Computed variants of a 65-residue minibinder against the copper chaperone PCu(A)C from Boseongicola

The surface of the target covered by the binder was the broad face of a β-sheet, bordered by a few loops. Methionine and histidine side chains made up much of that face, with small alanine and glycine residues toward one edge and charged residues scattered around the rim. The target was the copper chaperone PCu(A)C from Boseongicola, possibly a single domain of the full protein. All structures and binding outcomes described here came from computation; none was measured.

Target sequence: MRRILTVAAMLMATSAFADGMSTIKIEDPVMVKAFENARAAGGYMMIMNTGVEDDLLVDVKIEGHMAMIHESREEDGVMRMLHVDAVEVPAERMVAFAPGGFHVMVMGLQPGDLPYGAIVEATLIFDRAGEVPVTFVVSEKGIVGMAREASDKTN
Starting binder sequence: MKRRRTYIGEIKKGDIEILLLIEVDIFDDGTADFAFRPLEYKGADEKTVKKLMYDFVFSTDFDLN

In silico complex, binder last:
């Protein structure tokens, strides 16, 4: 009798569960506060669609806080952060949430909330993939893939 | 659109000082748009000023009611 098959079946069940929930992969999630006592924060990440069908990010939820998606742009010396109802995530592509582009905006922070190094649990809502959990780490002035100069406030 | 609020922001960081106009458009579903531009600044170049203004608006909890 092959007991290895029983272990493999458990692993396959775990993999199937993960596959069923994770055609979307999130890389380098970071939550950024420009100032230590900031009343809002922003989330950056790389969203990978490993599936063969297009998907659509339609919401972000963070318990206890208002969260929404913005896209930054500039026209005629005016900077804009425009709310976005959905972000297209094409099949077999990556979409960057990065400074000057898309970001998650988190509002309603009190002074001392989300200190540098804190963990923020969020849920991304996709049209096809459904709910995808993301764990952000709070950093000062983060850039996608941030672990640099987290204590430096000069930039 | 539910309403528009206008703010004058002030950023100070070392010798850098920035005065900016901020316009917040608030929609019925609770989402918001932000538009902002410098009114006056000193102590930094335009690239740095833009970055600091983005960081400030990015980290400010404006009244969305």
């Amino acid at each position: 009798m092959r007991r290895i098959l029983t272990v493999a079946a458990m692993l396959m069940a775990t993999s199937a569960f993960a596959d069923g929930m994770s055609t979307i992969k999130i890389e380098d999630p970071v939550m950024v506060k420009a100032f230590e006592n900031a009343r809002a924060a922003g989330g950056y990440m790389m969203i990978m669609n490993t599936g063969v069908e297009d998907d659509l990010l339609v919401d972000v939820k963070i318990e206890g806080h208002m969260a929404m998606i913005h896209e930054s742009r500039e026209e005629d010396g005016v900077m804009r952060m425009l709310h976005v109802d959905a972000v297209e995530v094409p099949a077999e592509r990556m979409v960057a949430f990065a400074p000057g582009g898309f970001h998650v905006m988190v509002m309603g922070l009190q002074p001392g909330d989300l200190p540098y190094g804190a963990i923020v649990e969020a849920t991304l809502i996709f049209d096809r993939a459904g709910e995808v959990p993301v764990t952000f780490v709070v950093s000062e002035k983060g850039i996608v893939g941030m672990a640099r100069e987290a204590s430096d406030k000069t930039n | 659109m539910k309403r528009r609020r206008t703010y004058i922001g002030e950023i100070k960081k070392g010798d850098i000082e920035i005065l900016l106009l901020i316009e917040v458009d608030i929609f019925d579903d609770g989402t918001a748009d932000f538009a902002f531009r410098p009114l006056e600044y000193k102590g930094a170049d335009e690239k740095t000023v833009k970055k600091l203004m983005y960081d400030f608006v990015f980290s400010t909890d404006f009244d969305l009611n």

The starting binder met this surface with strand 3 and helix 1. On strand 3, Phe34 packed on the target's His70, Met81 and Met105, and Asp33 hydrogen-bonded to His83. On helix 1, Lys50 formed a salt bridge with the target's Glu74, while Tyr54, Val57 and Phe58 lay over Met81 and its neighbors. Each variant below was compared with the reference, meaning the best design at that point.

The first variant carried phenylalanine 36 to methionine, on strand 3. Phe36 packed on the target's Met79 and Met81 and paired with Met79 through backbone hydrogen bonding. Phenylalanine 36 to methionine and predicted binding to the target: upward. Met36 kept the backbone pairing and the packing on Met79, but not that on Met81. The pose shifted, and binder Tyr54 gained a hydrogen bond to the target's Tyr44. A flexible, nonpolar methionine probably suited this methionine-lined strand. The mutation was carried into the reference.

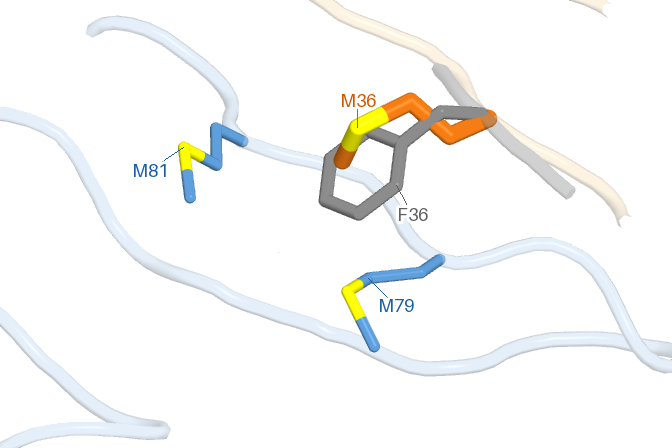
Close-up of phenylalanine 36 to methionine, with the old side chain in gray, the new one in orange and the target's Met79 and Met81 in blue. Dashes in these pictures mark polar contacts in a single prediction; the description keeps to bonds found in a majority of the models.

The next variant combined aspartate 33 to histidine with phenylalanine 34 to tryptophan. Asp33 packed on the target's Leu82 and hydrogen-bonded to His83, including its backbone; Phe34 packed on His70, Met81, Met105 and Met107. The double variant showed reduced predicted binding to the target. Trp34 retained every contact of Phe34, whereas His33 packed on Leu82 and His83 without the hydrogen bonds. Their loss may have contributed, although the two mutations were not separated. The reference stayed as it was.

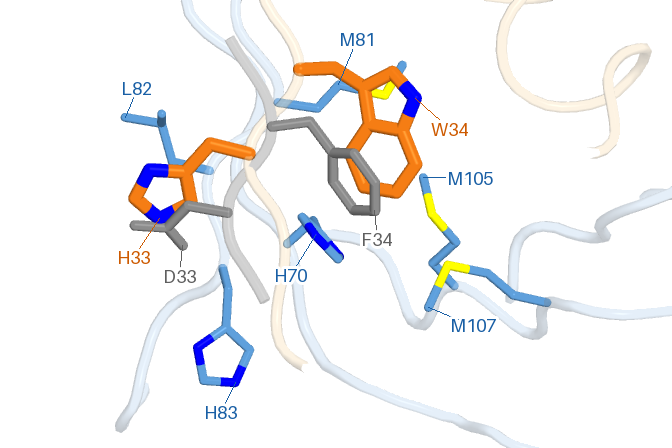
Close-up of aspartate 33 to histidine and phenylalanine 34 to tryptophan, with the target's His70, Met81, Leu82, His83, Met105 and Met107.

Alanine 32 to glutamate was then introduced on strand 3. Ala32 made a hydrogen bond from its backbone to the target's His70, and its small side chain had no listed packing. The short version for alanine 32 to glutamate: likely worse binding, by the prediction. Glu32 kept the backbone hydrogen bond and packed on Met107, but binder Leu64 lost its own packing there. A charged side chain was probably a poor match for this nonpolar methionine. The mutation was not retained.

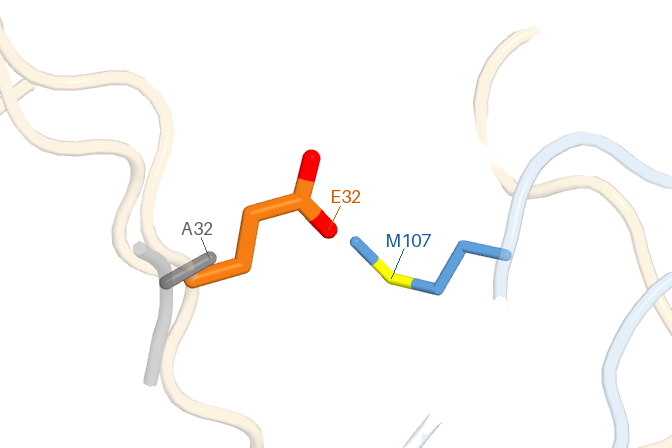
Close-up of alanine 32 to glutamate, with the target's Met107.

Another variant paired alanine 32 to proline with glutamate 40 to lysine. Ala32 again offered only its backbone hydrogen bond to the target's His70, and Glu40, also on strand 3, had no steady contact with the target. This variant, set against the reference, was predicted to be a stronger binder of the target. Pro32 kept the hydrogen bond and packed on Met68 and Met107, a plausible nonpolar match. Lys40 still touched nothing steadily, so its share of the gain was unclear. Both mutations entered the reference.

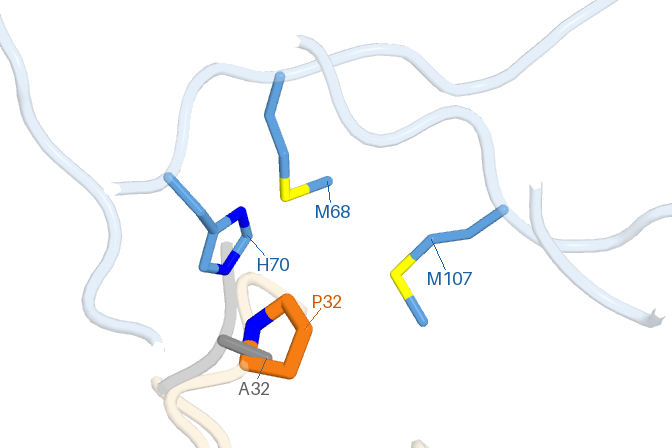
Close-up of alanine 32 to proline, with the target's Met68, His70 and Met107.

Three mutations came together next: proline 38 to histidine, lysine 50 to tyrosine and phenylalanine 58 to arginine. Pro38 had only a slight contact with the target's Gly77. Lys50 packed on Glu74 and Met79 and held the salt bridge with Glu74. Phe58 packed on Ala40, Ala41, Met81, His103 and Met105 and shared backbone hydrogen bonds with Arg39 and Ala40. Within the binder, this triple change was predicted to decrease affinity for the target greatly. Tyr50 lost the salt bridge, and Arg58 lost packing on both alanines and Met105 while hydrogen-bonding to Tyr44. Placing a charge in a largely nonpolar contact was a likely cost, but no single mutation could be blamed. The reference was unchanged.

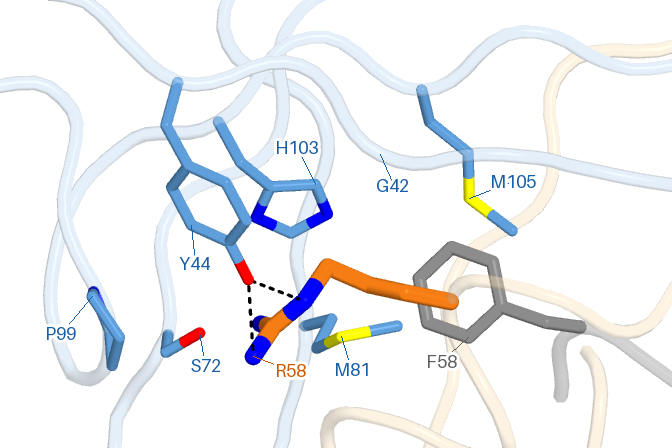
Close-up of phenylalanine 58 to arginine, with the target's Gly42, Tyr44, Ser72, Met81, Pro99, His103 and Met105.

The following variant held phenylalanine 27 to tyrosine on strand 2, threonine 31 to lysine on strand 3 and phenylalanine 56 to tyrosine on helix 1. Phe27 and Thr31 both packed on the target's His83; Phe56 had no steady contact. Introduced into this binder, the three mutations were a predicted improvement for binding. Tyr27 still packed on His83, and Lys31 packed on both His83 and Met68. The longer lysine side chain may have helped by reaching that extra residue, though the separate effects were not resolved. All three mutations joined the reference.

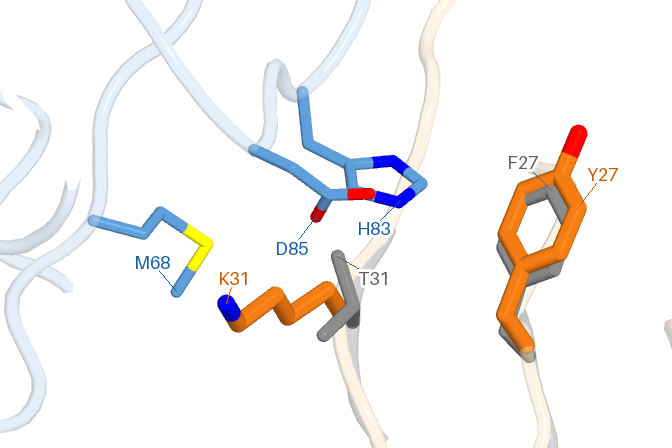
Close-up of phenylalanine 27 to tyrosine and threonine 31 to lysine, with the target's Met68, His83 and Asp85.

Proline 32 to leucine was tested with phenylalanine 34 to lysine. Pro32 packed on the target's Met68 and Met107, and Phe34 packed on Met81, Met105 and Met107 while pairing with Met81 through the backbone. Proline 32 to leucine with phenylalanine 34 to lysine, and predicted binding to the target: downward. Leu32 reproduced the contacts of Pro32. Lys34 kept only the backbone pairing, and its charge was probably ill suited to the methionine cluster. Neither mutation was adopted.

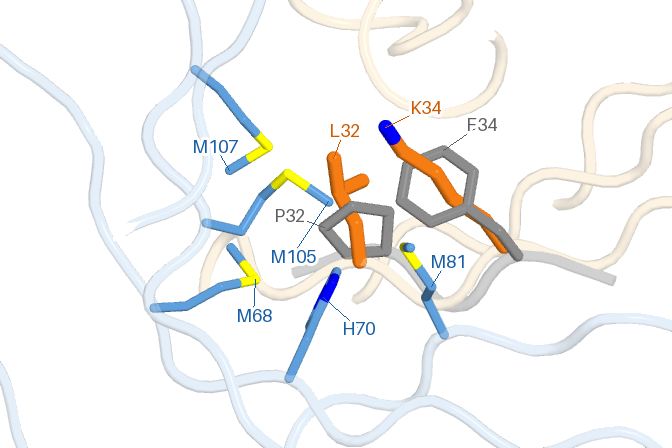
Close-up of proline 32 to leucine and phenylalanine 34 to lysine, with the target's Met68, His70, Met81, Met105 and Met107.

Valine 57 to aspartate changed a helix 1 residue that packed on the target's Met81. The valine 57 to aspartate variant showed greatly reduced predicted binding to the target. Asp57 instead packed on Arg39 and hydrogen-bonded to its backbone, while binder Tyr54 lost its hydrogen bond to Tyr44. The new polar contact apparently did not repay the loss of a nonpolar side chain against Met81. Val57 remained in the reference.

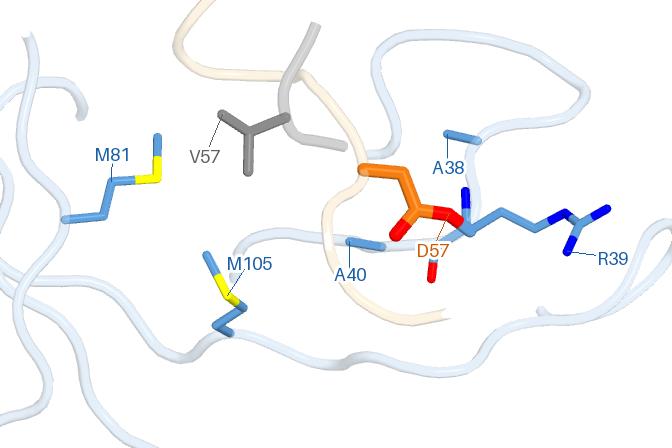
Close-up of valine 57 to aspartate, with the target's Ala38, Arg39, Ala40, Met81 and Met105.

A further variant contained tyrosine 27 to aspartate, aspartate 33 to lysine and lysine 50 to leucine. Tyr27 packed on the target's His83, Asp33 hydrogen-bonded to His83 and packed on Leu82, and Lys50 held its salt bridge with Glu74. The short version for the three mutations: likely much worse binding, as modelled. Asp27 scarcely reached His83, Lys33 kept only the packing on Leu82, and Leu50 packed on Glu74, Gly77 and Met79 without a salt bridge. Lost polar and charged pairing was a reasonable suspect, but the effects were not isolated. The reference stood.

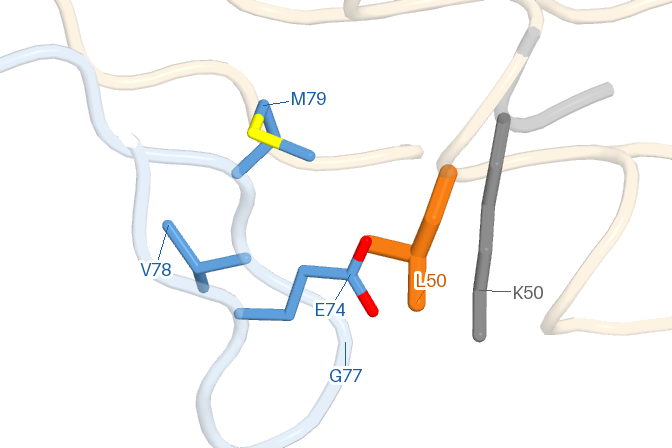
Close-up of lysine 50 to leucine, with the target's Glu74, Gly77, Val78 and Met79.

Tyrosine 54 to glycine was combined with leucine 64 to alanine. Tyr54, on helix 1, hydrogen-bonded to the target's Tyr44 and packed on Met79, Met81 and Pro99; Leu64, in a loop, packed on Met107. This variant, set against the reference, was predicted to be a much weaker binder of the target. Gly54 had only marginal contact with Met79 and Met81, and Ala64 had no steady contact. Both replacements removed side-chain bulk, which probably left part of the surface poorly covered. The mutations were dropped.

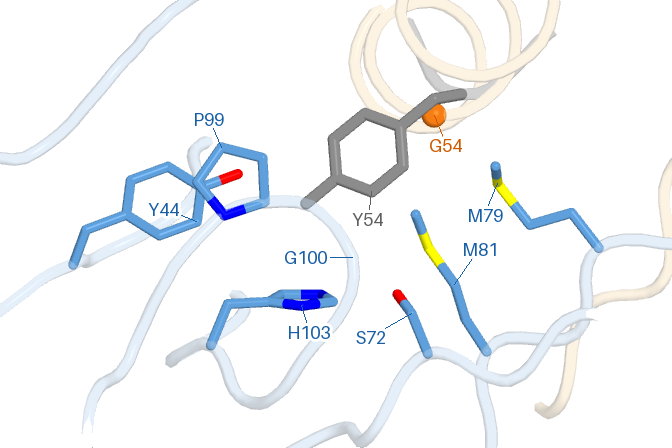
Close-up of tyrosine 54 to glycine, with the target's Tyr44, Ser72, Met79, Met81, Pro99, Gly100 and His103.

Proline 32 to glutamate, aspartate 33 to leucine and proline 38 to valine were made together on strand 3. Pro32 packed on the target's Met68 and Met107, Asp33 hydrogen-bonded to His83, and Pro38 lay only lightly against Gly77. Within the binder, this combination was predicted to decrease affinity for the target greatly. The model did not place the altered binder reliably, so the new contacts could not be read and the cause stayed open. The reference was kept.

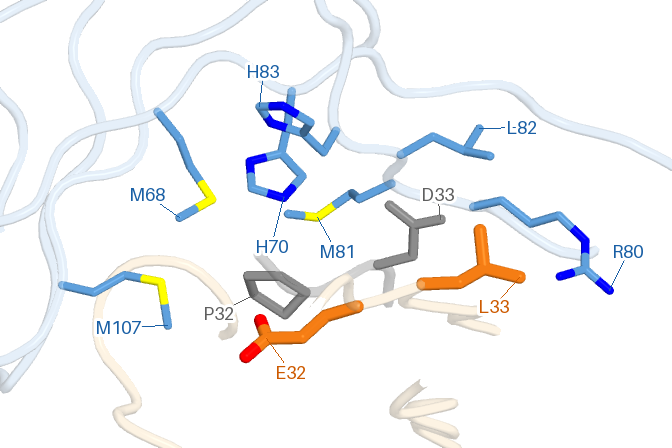
Close-up of proline 32 to glutamate and aspartate 33 to leucine, with the target's Met68, His70, Arg80, Met81, Leu82, His83 and Met107.

Phenylalanine 58 to methionine was examined alone. Phe58 packed on the target's Ala40, Ala41, Met81, His103 and Met105, with backbone hydrogen bonds to Arg39 and Ala40. Introduced into this binder, phenylalanine 58 to methionine was a predicted setback for binding. Met58 still packed on Met81, His103 and Met105, but lost the alanine contacts and the backbone hydrogen bonds. Nonpolar character alone was apparently not enough here; the aromatic ring seemed to cover the surface better. Phe58 was retained.

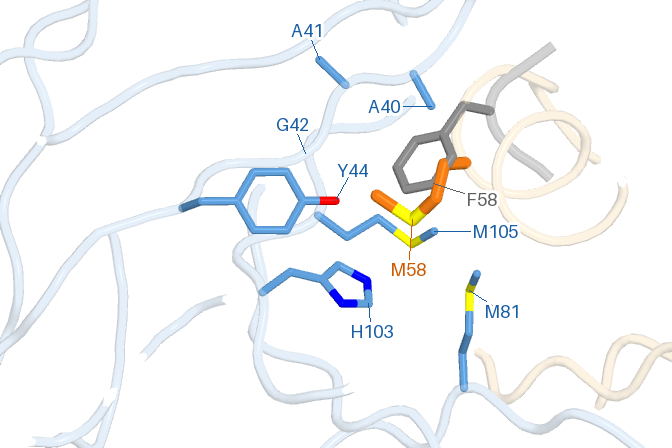
Close-up of phenylalanine 58 to methionine, with the target's Ala40, Ala41, Gly42, Tyr44, Met81, His103 and Met105.

Phenylalanine 34 to valine was joined with phenylalanine 58 to tyrosine. Phe34 packed on the target's Met81, Met105 and Met107, and Phe58 had the contacts just described. Phenylalanine 34 to valine with phenylalanine 58 to tyrosine, and predicted binding to the target: sharply downward. Val34 kept only the backbone pairing with Met81. Tyr58 hydrogen-bonded to Tyr44 but lost packing on Met81 and His103. The smaller valine probably left the methionines less well covered, though the pair was not separated. Neither mutation was carried forward.

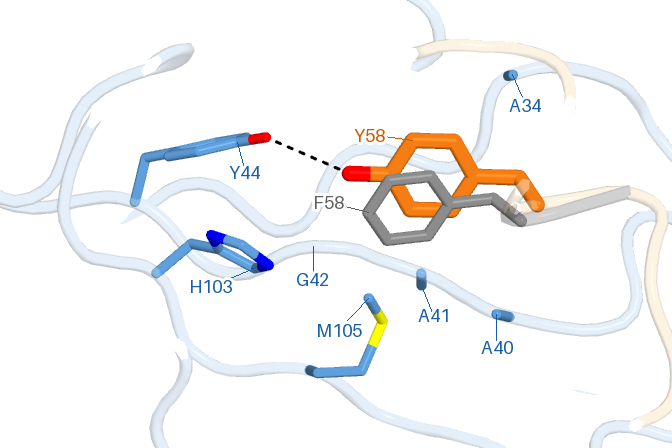
Close-up of phenylalanine 58 to tyrosine, with the target's Ala34, Ala40, Ala41, Gly42, Tyr44, His103 and Met105.

Phenylalanine 34 to leucine was paired with arginine 37 to tryptophan. Phe34 covered the target's Met81, Met105 and Met107, while Arg37 packed on Val78. The double variant showed reduced predicted binding to the target. Leu34 packed on Met81 alone, and Trp37 still packed on Val78. Losing the aromatic ring at position 34 may have mattered, but a contribution from Trp37 could not be excluded. The reference was not altered.

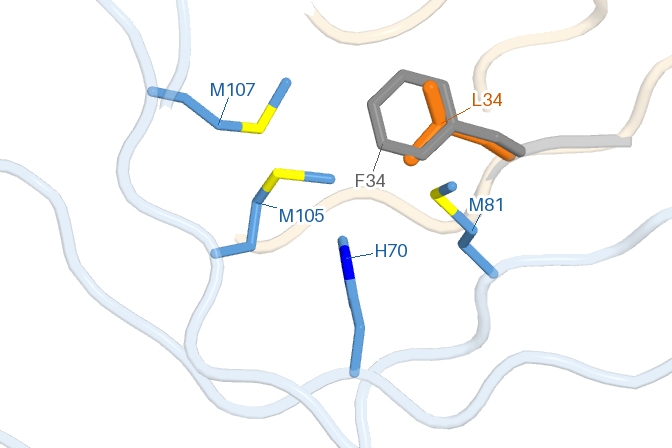
Close-up of phenylalanine 34 to leucine, with the target's His70, Met81, Met105 and Met107.

Alanine 35 to isoleucine accompanied tyrosine 54 to histidine. Ala35 packed on the target's Arg80, and Tyr54 hydrogen-bonded to Tyr44 and packed on Met79, Met81 and Pro99. The short version for the pair: likely worse binding, according to the model. Ile35 kept its contact with Arg80. His54 hydrogen-bonded to Ser72 but packed only on Met81, so the smaller ring perhaps covered too little nonpolar surface. The mutations were set aside.

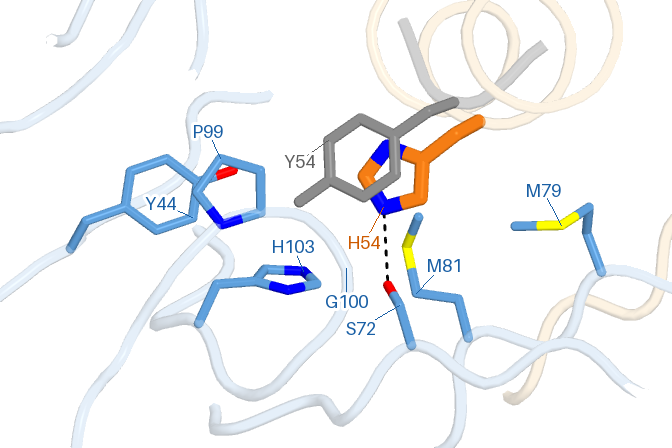
Close-up of tyrosine 54 to histidine, with the target's Tyr44, Ser72, Met79, Met81, Pro99, Gly100 and His103.

Tyrosine 54 to glutamine, phenylalanine 58 to tyrosine and serine 59 to aspartate formed another helix 1 variant. Tyr54 and Phe58 had the contacts given above, and Ser59 packed on the target's Phe35. This variant, set against the reference, was predicted to be a weaker binder of the target. Gln54 lost the hydrogen bond to Tyr44 and the packing on Pro99. Tyr58 kept most of its packing and hydrogen-bonded to His103, and Asp59 still packed on Phe35. Loss of the aromatic ring at position 54 was a possible cause, not an isolated one. The reference remained in place.

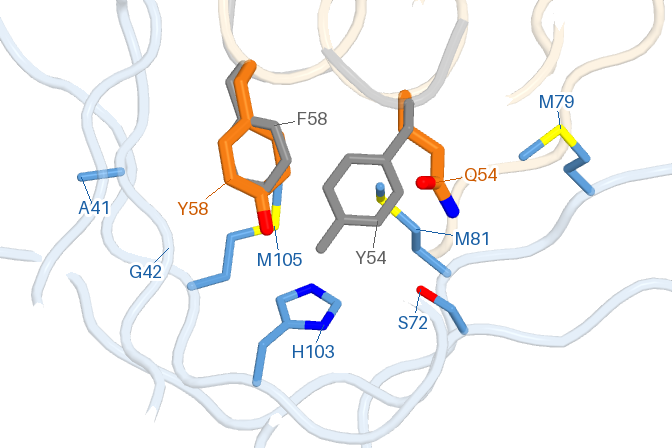
Close-up of tyrosine 54 to glutamine and phenylalanine 58 to tyrosine, with the target's Ala41, Gly42, Ser72, Met79, Met81, His103 and Met105.

The best design overall was therefore the variant that added Tyr27, Lys31 and Tyr56 to the earlier Pro32, Met36 and Lys40. It was predicted to bind far better than the starting design, with a confidently modelled interface.

Final binder sequence: MKRRRTYIGEIKKGDIEILLLIEVDIYDDGKPDFAMRPLKYKGADEKTVKKLMYDYVFSTDFDLN

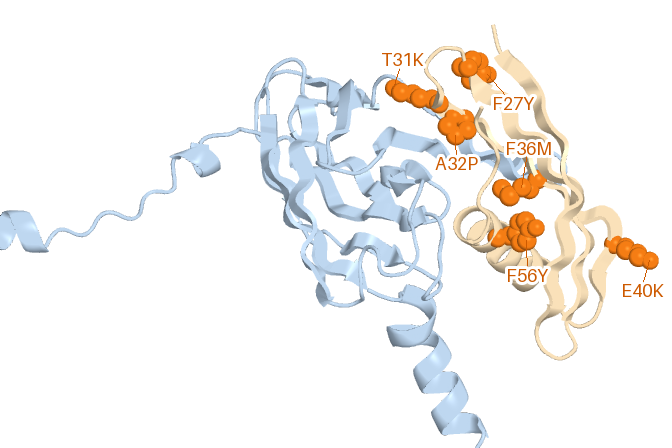
The whole final complex, with the target in pale blue, the binder in pale orange and the side chains that differ from the start as orange spheres.

Taken together, the predictions favored a binder that covers the target's methionine-rich sheet with nonpolar and aromatic side chains and places polar groups at specific partners. The firmest lessons came from single mutations. Position 36 favored methionine over phenylalanine beside the target's Met79; position 57 favored valine over aspartate against Met81; position 58 favored phenylalanine over methionine. Tyrosine and arginine at position 58 also appeared only in weaker variants, but always with other mutations.

Position 32 favored a compact nonpolar residue near Met68 and Met107. Glutamate there was unfavorable when tested alone, whereas the gain with proline was shared with Lys40. Phenylalanine at position 34 and tyrosine at position 54 were the best choices seen, since every replacement fell in a weaker variant, always in company. The same doubt applied to Asp33, which hydrogen-bonded to His83, and to Lys50, which paired with Glu74. Tyr27 and Lys31 suited the area around His83 as part of a favorable set. The predictions therefore advised against charges facing the methionines, against trimming the large side chains that cover them, and against giving up the polar partners of His83 and Glu74 without a replacement.